# Nanobody mutants against an acyl carrier protein

The target is an acyl carrier protein from Alphaproteobacteria.

Target sequence: MKAKIREIVAKTVELPGGIDRLTDTSDLYEAGMTSFGSVQLMLALEEAFDVEFPERMLNRKLFSSLATISAALEELAPAGAEG

Starting nanobody, numbered sequentially along the chain: QVQLQESGGGLVQPGGSLRLSCAASGFTSDRFVLSWVRQAPGEGREWVSSILWSNGETWYADSVKGRFTIARDNVKNTLYLLMDSLKSDDTAVYYCAKLDAVGGPGQFLYWGQGTQVTVSS

Computed backbone of the complex, before any changes:
């Protein structure tokens, strides 16, 4: 899951230093992701994982790191989605 | 199916104003970004402005900041571009398009047919 998320971030969001130097807990906004970039990322993740983030999850913290994104997607993914 | 239709273009003098409209239909949610993109004769496409439909957050190219305003009407499902202080450089066909989030930066889908804006003395 996190490898797929990392790939989507790399394709969707322009990060000046690239994704390769970031850890799973690195702050994407401090790495250069803009507010527009976070919206692009939200839409890309919803399409890639076939989910819709509920409004309660839609805040700055959700897209702050690969770890927070992964946790949110695991909460939304049905058990059969891994299969 | 998503459909976008632009209107409101025309001929204006430098310093003039225009309002463009884009009728939007076929969206199944409010989870999308609509954008204005323009193309001058013989040039590539240039992004102008975007709005996130769900909350109305907006973004502008530096070349139009302070002169153009993007807005949307959720009731009429219509996107607007209010253009003030127009310059000859703004002469272009203006397109309304949906951001293709999975296509990478600067990729758009469901292009309208475009509306011509001509700024000339």
């Amino acid at each position: 899951m996190k490898a797929k998320i990392r790939e989507i971030v790399a394709k969707t969001v322009e990060l000046p230093g690239g994704i390769d130097r970031l850890t799973d807990t690195s702050d994407l906004y401090e790495a250069g992701m803009t507010s527009f970039g976070s919206v692009q990322l939200m839409l890309a993740l919803e399409e890639a994982f076939d989910v819709e983030f509920p409004e309660r999850m839609l805040n700055r913290k959700l897209f702050s790191s690969l770890a927070t994104i992964s946790a949110a997607l695991e909460e939304l993914a049905p058990a059969g989605a891994e299969g | 199916q998503v459909q976008l239709q632009e209107s409101g273009g025309g001929l204006v003098q430098p310093g003039g104003s225009l309002r463009l409209s884009c009728a939007a239909s076929g969206f199944t949610s409010d989870r999308f970004v609509l954008s204005w993109v323009r193309q001058a004769p013989g040039e590539g496409r240039e992004w102008v402005s975007s709005i996130l439909w769900s909350n109305g957050e907006t973004w502008y190219a530096d070349s139009v900041k302070g002169r153009f305003t993007i807005a949307r009407d959720n009731v009429k499902n219509t996107l607007y571009l209010l253009m003030d202080s127009l310059k000859s450089d703004d002469t272009a066909v203006y397109y309304c398009a949906k951001l293709d989030a999975v296509g990478g930066p600067g990729q758009f889908l469901y292009w309208g047919q475009g509306t011509q804006v001509t700024v000339s003395s």

All structures and binding outcomes here are computed predictions, not measurements.

## Mutant 1

Per the model, binding moves downward from the starting design with aspartate in place of Val33. This CDR1 valine lightly brushes the target's Phe36, Val39 and Leu43. The mutant cannot be placed reliably, but a charge probably suits that nonpolar patch poorly. Valine stays.

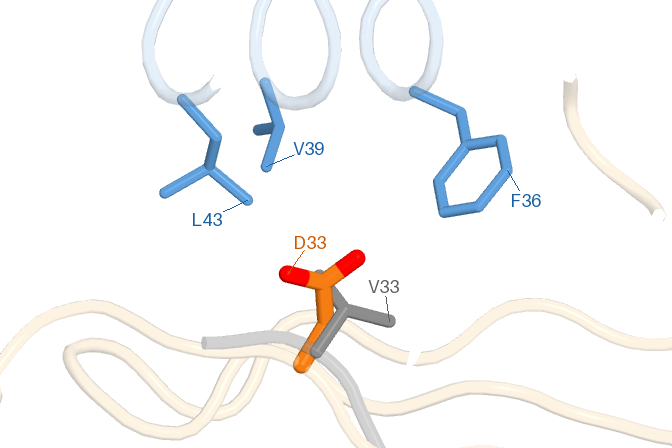
Aspartate (orange) in place of Val33 (gray), overlaid on the earlier pose, with target Phe36, Val39 and Leu43 (blue). Here and below, any dashes link polar atoms that lie close in one sampled model; only those that persist from model to model count as bonds in the text.

## Mutant 2

Two changes are made to CDR3: glutamine in place of Ala101 and aspartate in place of Val102. The predicted outcome is a decline in binding. The original residues rest against target Leu43 and Glu47, respectively. The new contacts are uncertain, though aspartate could repel Glu47 and glutamine could crowd Leu43. Neither is kept.

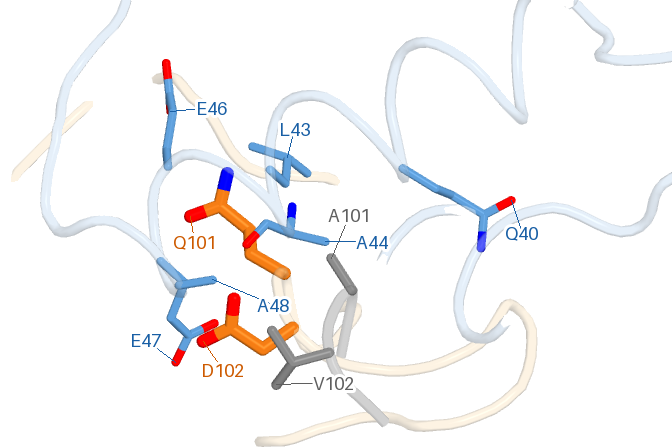
Glutamine in place of Ala101 and aspartate in place of Val102, overlaid on the earlier pose near target Leu43 and Glu47.

## Mutant 3

Asparagine in place of Ser50 and isoleucine in place of Leu52, both in CDR2, weaken the modelled association. Ser50 lies against target Phe36, while Leu52 has no consistent partner. With no dependable structure for the mutant, the cause is unclear, and both mutations are dropped.

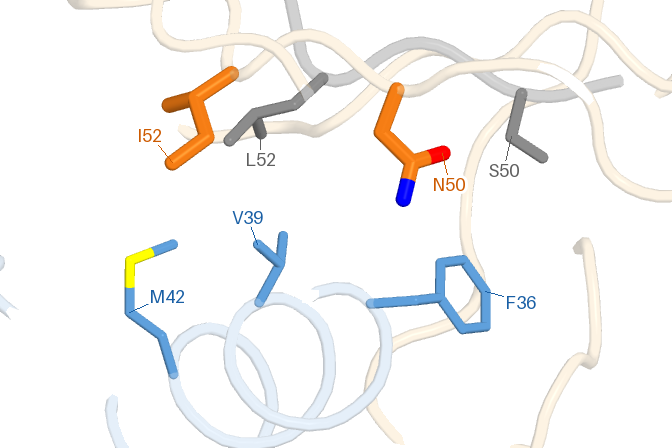
Asparagine in place of Ser50 and isoleucine in place of Leu52, with target Phe36, Val39 and Met42.

## Mutant 4

With tryptophan in place of Ser50 and glutamine in place of Ala101, the nanobody is predicted to bind more weakly. The small original side chains meet target Phe36 and Leu43, respectively. Either replacement may be too bulky, although no reliable pose confirms this. The starting design stands.

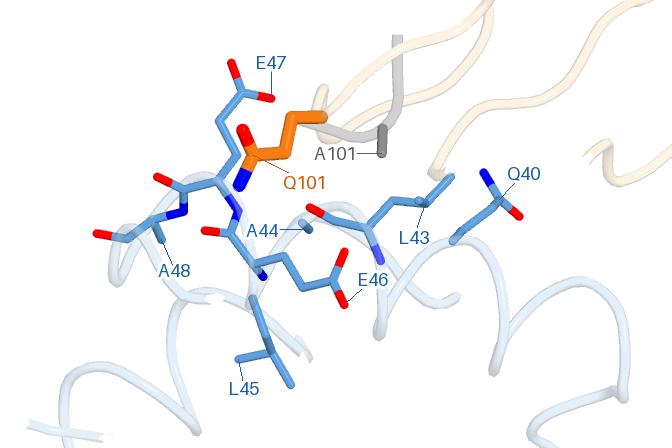
Glutamine in place of Ala101, overlaid on the earlier pose near target Leu43, Ala44 and Glu47.

## Mutant 5

Serine in place of Leu52 is predicted to be detrimental to binding. The leucine makes no lasting target contact and the mutant's placement is uncertain, so contacts do not explain the loss. Leucine, which may help support CDR2, is retained.

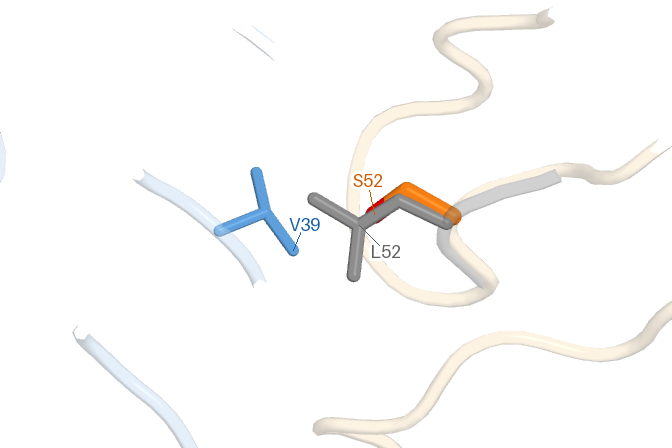
Serine in place of Leu52, overlaid on the earlier pose near target Val39.

## Mutant 6

Computationally, the binder carrying tryptophan in place of Leu52 and asparagine in place of Trp59 binds less favorably than the starting design. In CDR2, Trp59 hydrogen-bonds to target Ser35 and covers Ser35, Phe36 and Val39. The new arrangement is unresolved. Asparagine probably cannot cover that surface, but added bulk at binder position 52 may also matter. Both are discarded.

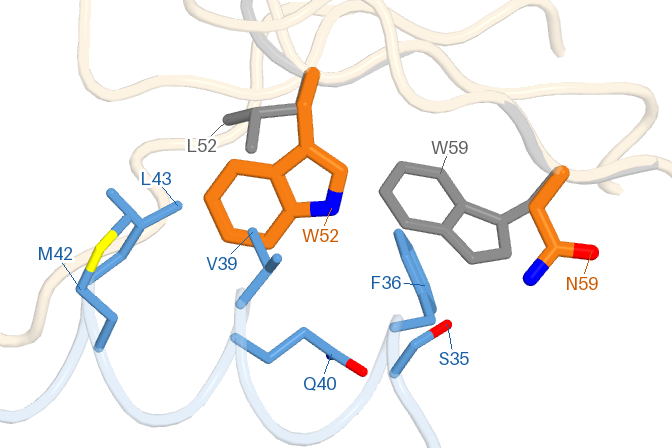
Tryptophan in place of Leu52 and asparagine in place of Trp59, overlaid on the earlier pose near target Ser35, Phe36 and Val39.

## Mutant 7

Per the model, binding moves sharply downward with phenylalanine in place of Arg31. This CDR1 arginine forms a salt bridge with target Glu46, leans on Glu52 and hydrogen-bonds to the Phe53 backbone. The mutant has no convincing pose, plausibly because phenylalanine's side chain offers neither charge nor hydrogen-bond donors. Arginine stays.

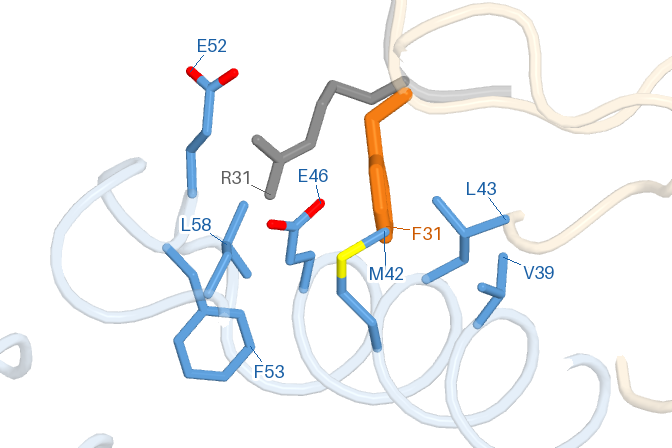
Phenylalanine in place of Arg31, overlaid on the earlier pose near target Glu46, Glu52 and Phe53.

## Mutant 8

The binder receives asparagine in place of Phe32 and leucine in place of Ala101. The computed outcome is a decline in binding. Phe32, in CDR1, has no regular target partner, whereas Ala101 meets target Leu43. Lost loop support or crowding could be responsible, but the mutant's geometry is uncertain. Neither mutation is kept.

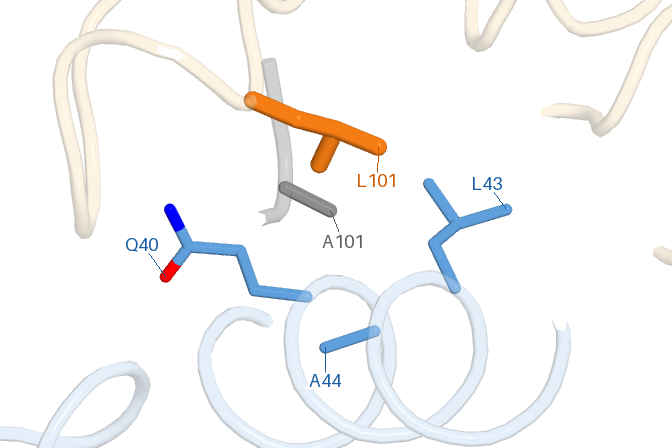
Leucine in place of Ala101, with target Gln40, Leu43 and Ala44.

## Mutant 9

Leucine in place of Asn55 strengthens the modelled association. The CDR2 asparagine has no persistent contact, but leucine settles against target Glu55, and binder Trp59 gains contact with target Met42. Glutamate has a short hydrocarbon stem beneath its charge, which may give leucine a surface to rest on. This mutant becomes the best design so far.

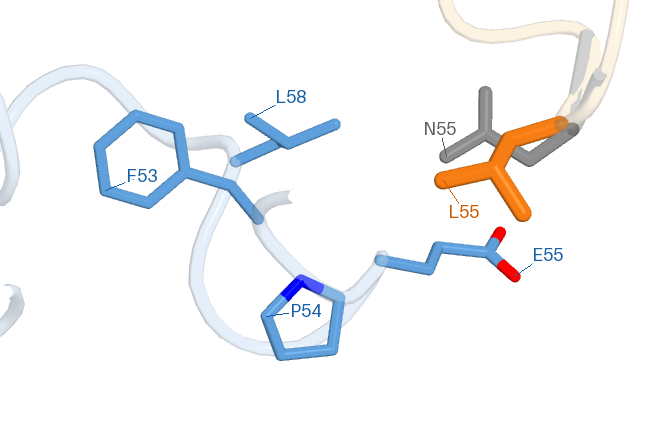
Leucine in place of Asn55 near target Pro54, Glu55 and Leu58, with the old binder overlaid on the new pose.

## Mutant 10

With proline in place of Trp59, the nanobody is expected to bind far more weakly than the best design so far. Trp59 now spans target Val39 and Met42, and no trustworthy pose emerges without it. Proline removes the broad ring and may also distort the binder's strand. Tryptophan stays.

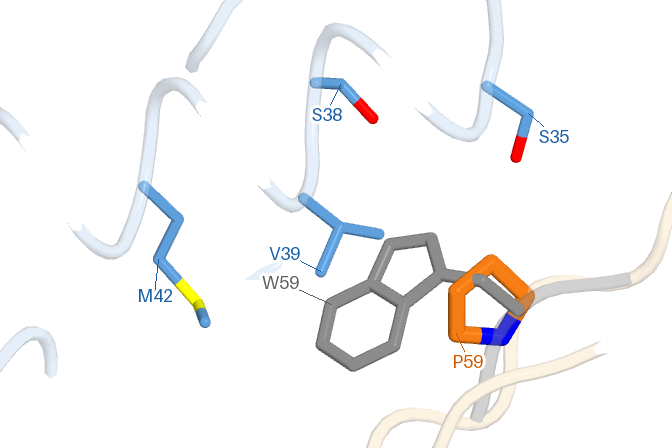
Proline in place of Trp59, overlaid on the earlier pose near target Ser35, Val39 and Met42.

## Mutant 11

Isoleucine in place of Leu99 and threonine in place of Pro105 are together predicted to be roughly neutral for binding. In CDR3, Leu99 contacts target Phe36, Val39, Gln40 and Leu43, of which isoleucine retains Phe36 and Leu43. Pro105 rests on target Glu14, while threonine only grazes Lys11 and Gln40.

The binder's Gly104 backbone gains a hydrogen bond to target Thr12, and its Val102 leaves target Glu47. These gains and losses may cancel. The pair is not carried forward.

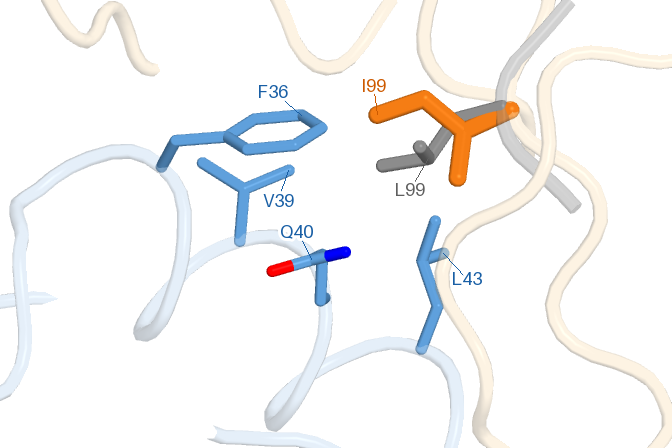
Isoleucine in place of Leu99, with target Phe36, Val39, Gln40 and Leu43.

## Mutant 12

Computationally, the binder carrying phenylalanine in place of Leu52 binds comparably to the best design so far. Leu52 by now touches target Met42, and the larger ring reaches Val39 too as the pose shifts. Binder Trp59 regains its hydrogen bond to target Ser35 and its contact with Phe36.

In exchange, binder Val33 loses target Val39 and Leu43, framework Trp47 loses target Phe36, and binder Asp30 approaches the like-charged target Glu52. The ring seems to redistribute contacts without a net gain, and leucine stays.

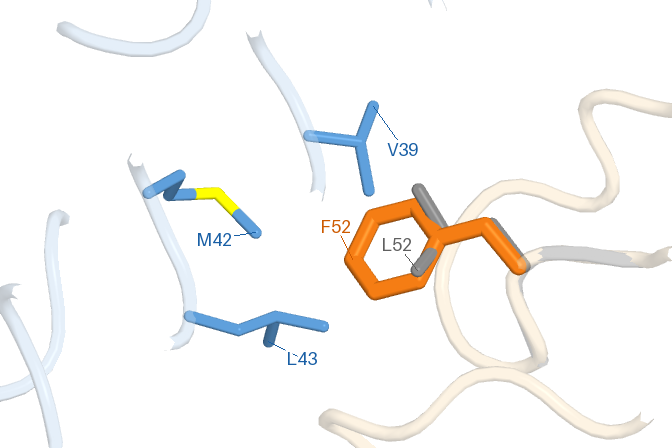
Phenylalanine in place of Leu52 near target Val39, Met42 and Leu43, with the old binder overlaid on the new pose.

## Mutant 13

Per the model, binding falls steeply with serine in place of Leu99. Leucine sits on the target helix at Phe36, Val39, Gln40 and Leu43. The mutant's contacts cannot be assigned, but serine is probably too small and polar for this largely hydrophobic face. It is discarded.

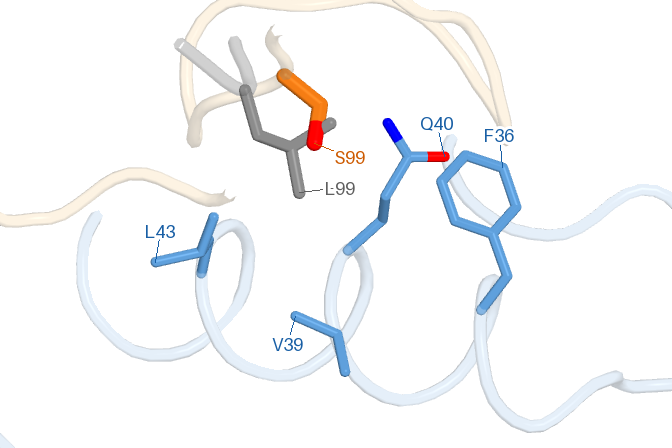
Serine in place of Leu99, with target Phe36, Val39, Gln40 and Leu43.

## Mutant 14

The binder receives phenylalanine in place of Leu99. The predicted outcome is a large decline in binding. Leucine's contacts along the target helix give way to an ill-defined complex. Since isoleucine is tolerated in mutant 11 and serine is not on its own, the site appears to need a medium-sized aliphatic group, with shape mattering alongside hydrophobicity. Leucine stays.

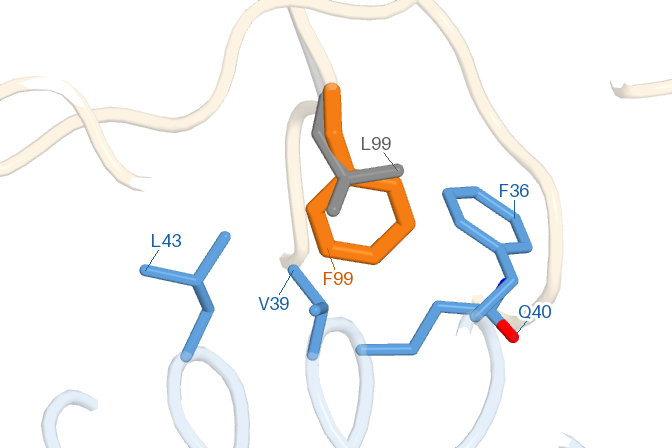
Phenylalanine in place of Leu99, with target Phe36, Val39, Gln40 and Leu43.

## Mutant 15

Leucine in place of Arg31 and isoleucine in place of Leu52 greatly weaken the modelled association. In the best design so far, Arg31 pairs with both target Glu46 and Glu52 and bonds to the Phe53 backbone, while Leu52 meets target Met42. The mutant cannot be positioned with confidence. Mutant 7 suggests that losing arginine is enough to explain this, though isoleucine may contribute. Both are dropped.

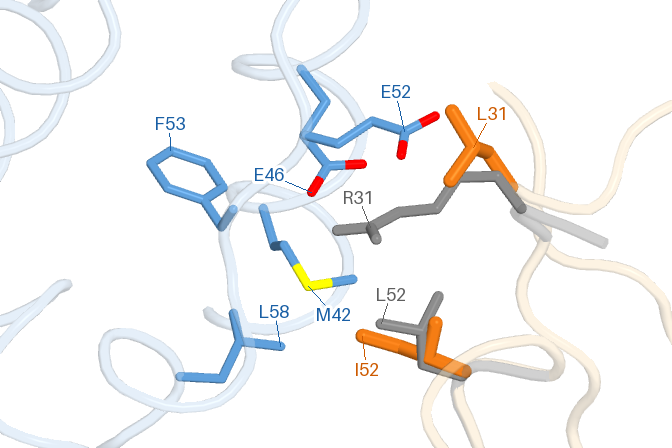
Leucine in place of Arg31 and isoleucine in place of Leu52, overlaid on the earlier pose near target Met42, Glu46 and Glu52.

## Mutant 16

With leucine in place of Ala101 and histidine in place of Phe108, the nanobody is predicted to bind more weakly. These CDR3 positions keep their respective target partners, Leu43 and Phe36. Binder Trp59 gains target Ser35, but binder Leu99 and Val102 lose target Leu43 and Glu47, respectively. The larger leucine may displace its neighbors, or the more polar histidine may suit Phe36 less well. Neither is kept.

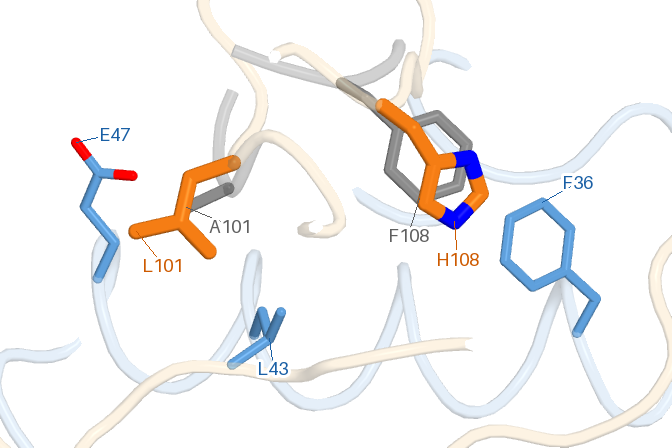
Leucine in place of Ala101 and histidine in place of Phe108, with target Phe36, Leu43 and Glu47.

## Mutant 17

Proline in place of Gly106 is predicted to be beneficial for binding. The CDR3 glycine offers only a backbone hydrogen bond to target Gln40. Proline preserves it and nestles against target Gln40, Leu43 and Ala44. The added surface, and perhaps a stiffer loop, apparently outweigh binder Leu99 losing target Val39 and binder Val102 losing target Glu47. Pro106 joins Leu55 in the best design so far.

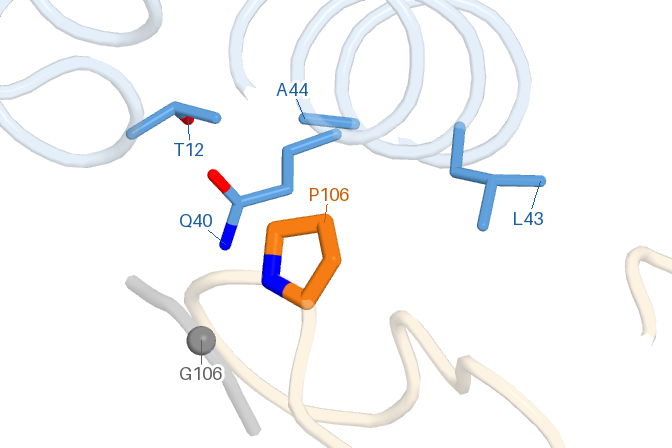
Proline in place of Gly106 near target Gln40, Leu43 and Ala44, with the old binder overlaid on the new pose.

## Mutant 18

Computationally, the binder carrying valine in place of Glu57 and isoleucine in place of Pro105 binds more favorably than the best design so far. In CDR2, both glutamate and valine contact target Leu58, but valine may be the better match for that nonpolar side chain. Pro105 skims target Lys11, whereas isoleucine skims Glu47.

The binder's Gly104 backbone gains a hydrogen bond to target Glu47, while its Pro106 loses the bond to target Gln40 and its Leu99 leaves target Phe36. Neither mutation can be credited alone, and both are carried forward.

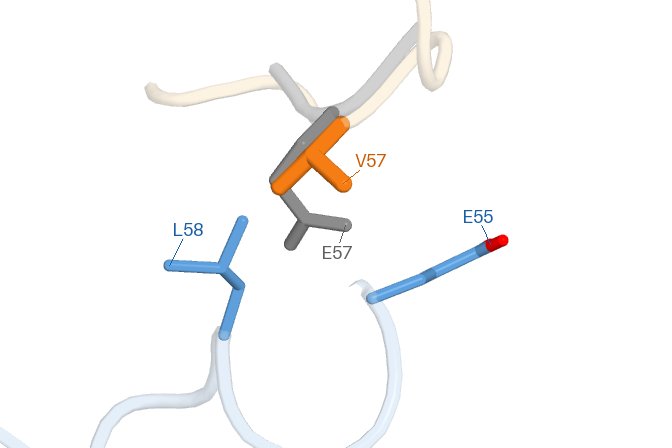
Valine in place of Glu57, with target Glu55 and Leu58.

## Mutant 19

Per the model, binding moves downward with tyrosine in place of Trp59. Tryptophan reaches target Val39 and Met42, while tyrosine holds only Val39. Binder Leu52 picks up target Met42 and binder Leu99 regains target Phe36, but these apparently do not make up for the smaller ring. Tryptophan stays.

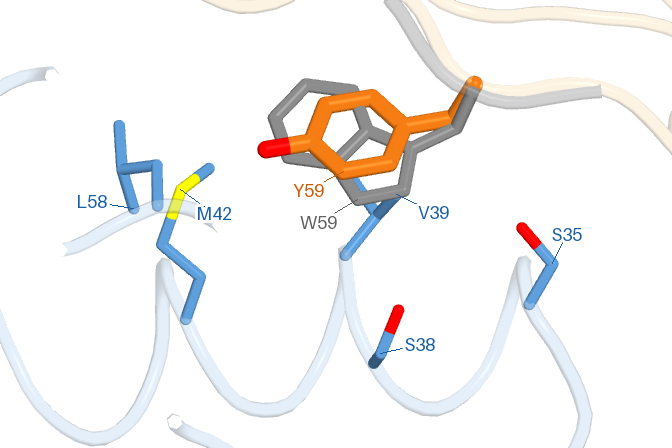
Tyrosine in place of Trp59, with target Ser35, Val39 and Met42.

## The resulting design

Mutant 18 is the best overall, with predicted binding far better than the start and an interface modelled with moderate confidence. It carries leucine in place of Asn55, valine in place of Glu57, isoleucine in place of Pro105 and proline in place of Gly106.

Final sequence: QVQLQESGGGLVQPGGSLRLSCAASGFTSDRFVLSWVRQAPGEGREWVSSILWSLGVTWYADSVKGRFTIARDNVKNTLYLLMDSLKSDDTAVYYCAKLDAVGGIPQFLYWGQGTQVTVSS

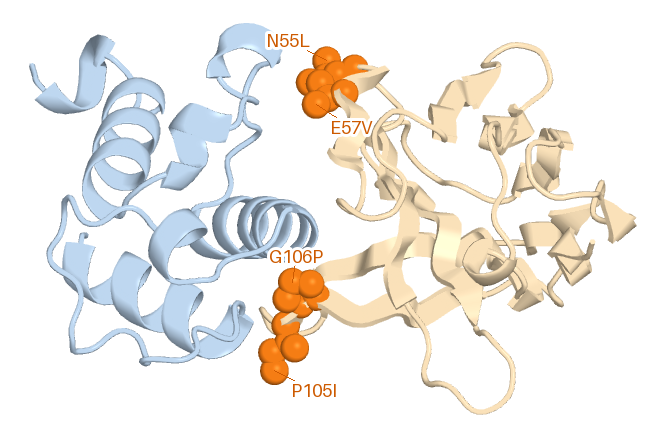
The final complex, with the target pale blue, the binder pale orange and side chains that differ from the start as orange spheres.

## What this target wants from a binder

The predictions favor three binder anchors: arginine at 31 for target Glu46, Glu52 and the Phe53 backbone; tryptophan at 59 across target Val39 and Met42; and a medium-sized aliphatic residue at 99 against target Leu43. Nearby, binder Val33 and Ala101 also meet Leu43, while binder Trp47 and Phe108 cover target Phe36.

Around this core, they favor leucine at binder position 55 against target Glu55, and proline at 106 against target Thr12, Gln40 and Ala44. Binder Val57 and Ile105 are favored as a pair.

They disfavor a nonpolar replacement for the binder's Arg31, aspartate at 33, serine at 52, smaller residues at 59, and serine or phenylalanine at 99. Larger residues at 101 also look best avoided, although they appear only alongside other mutations.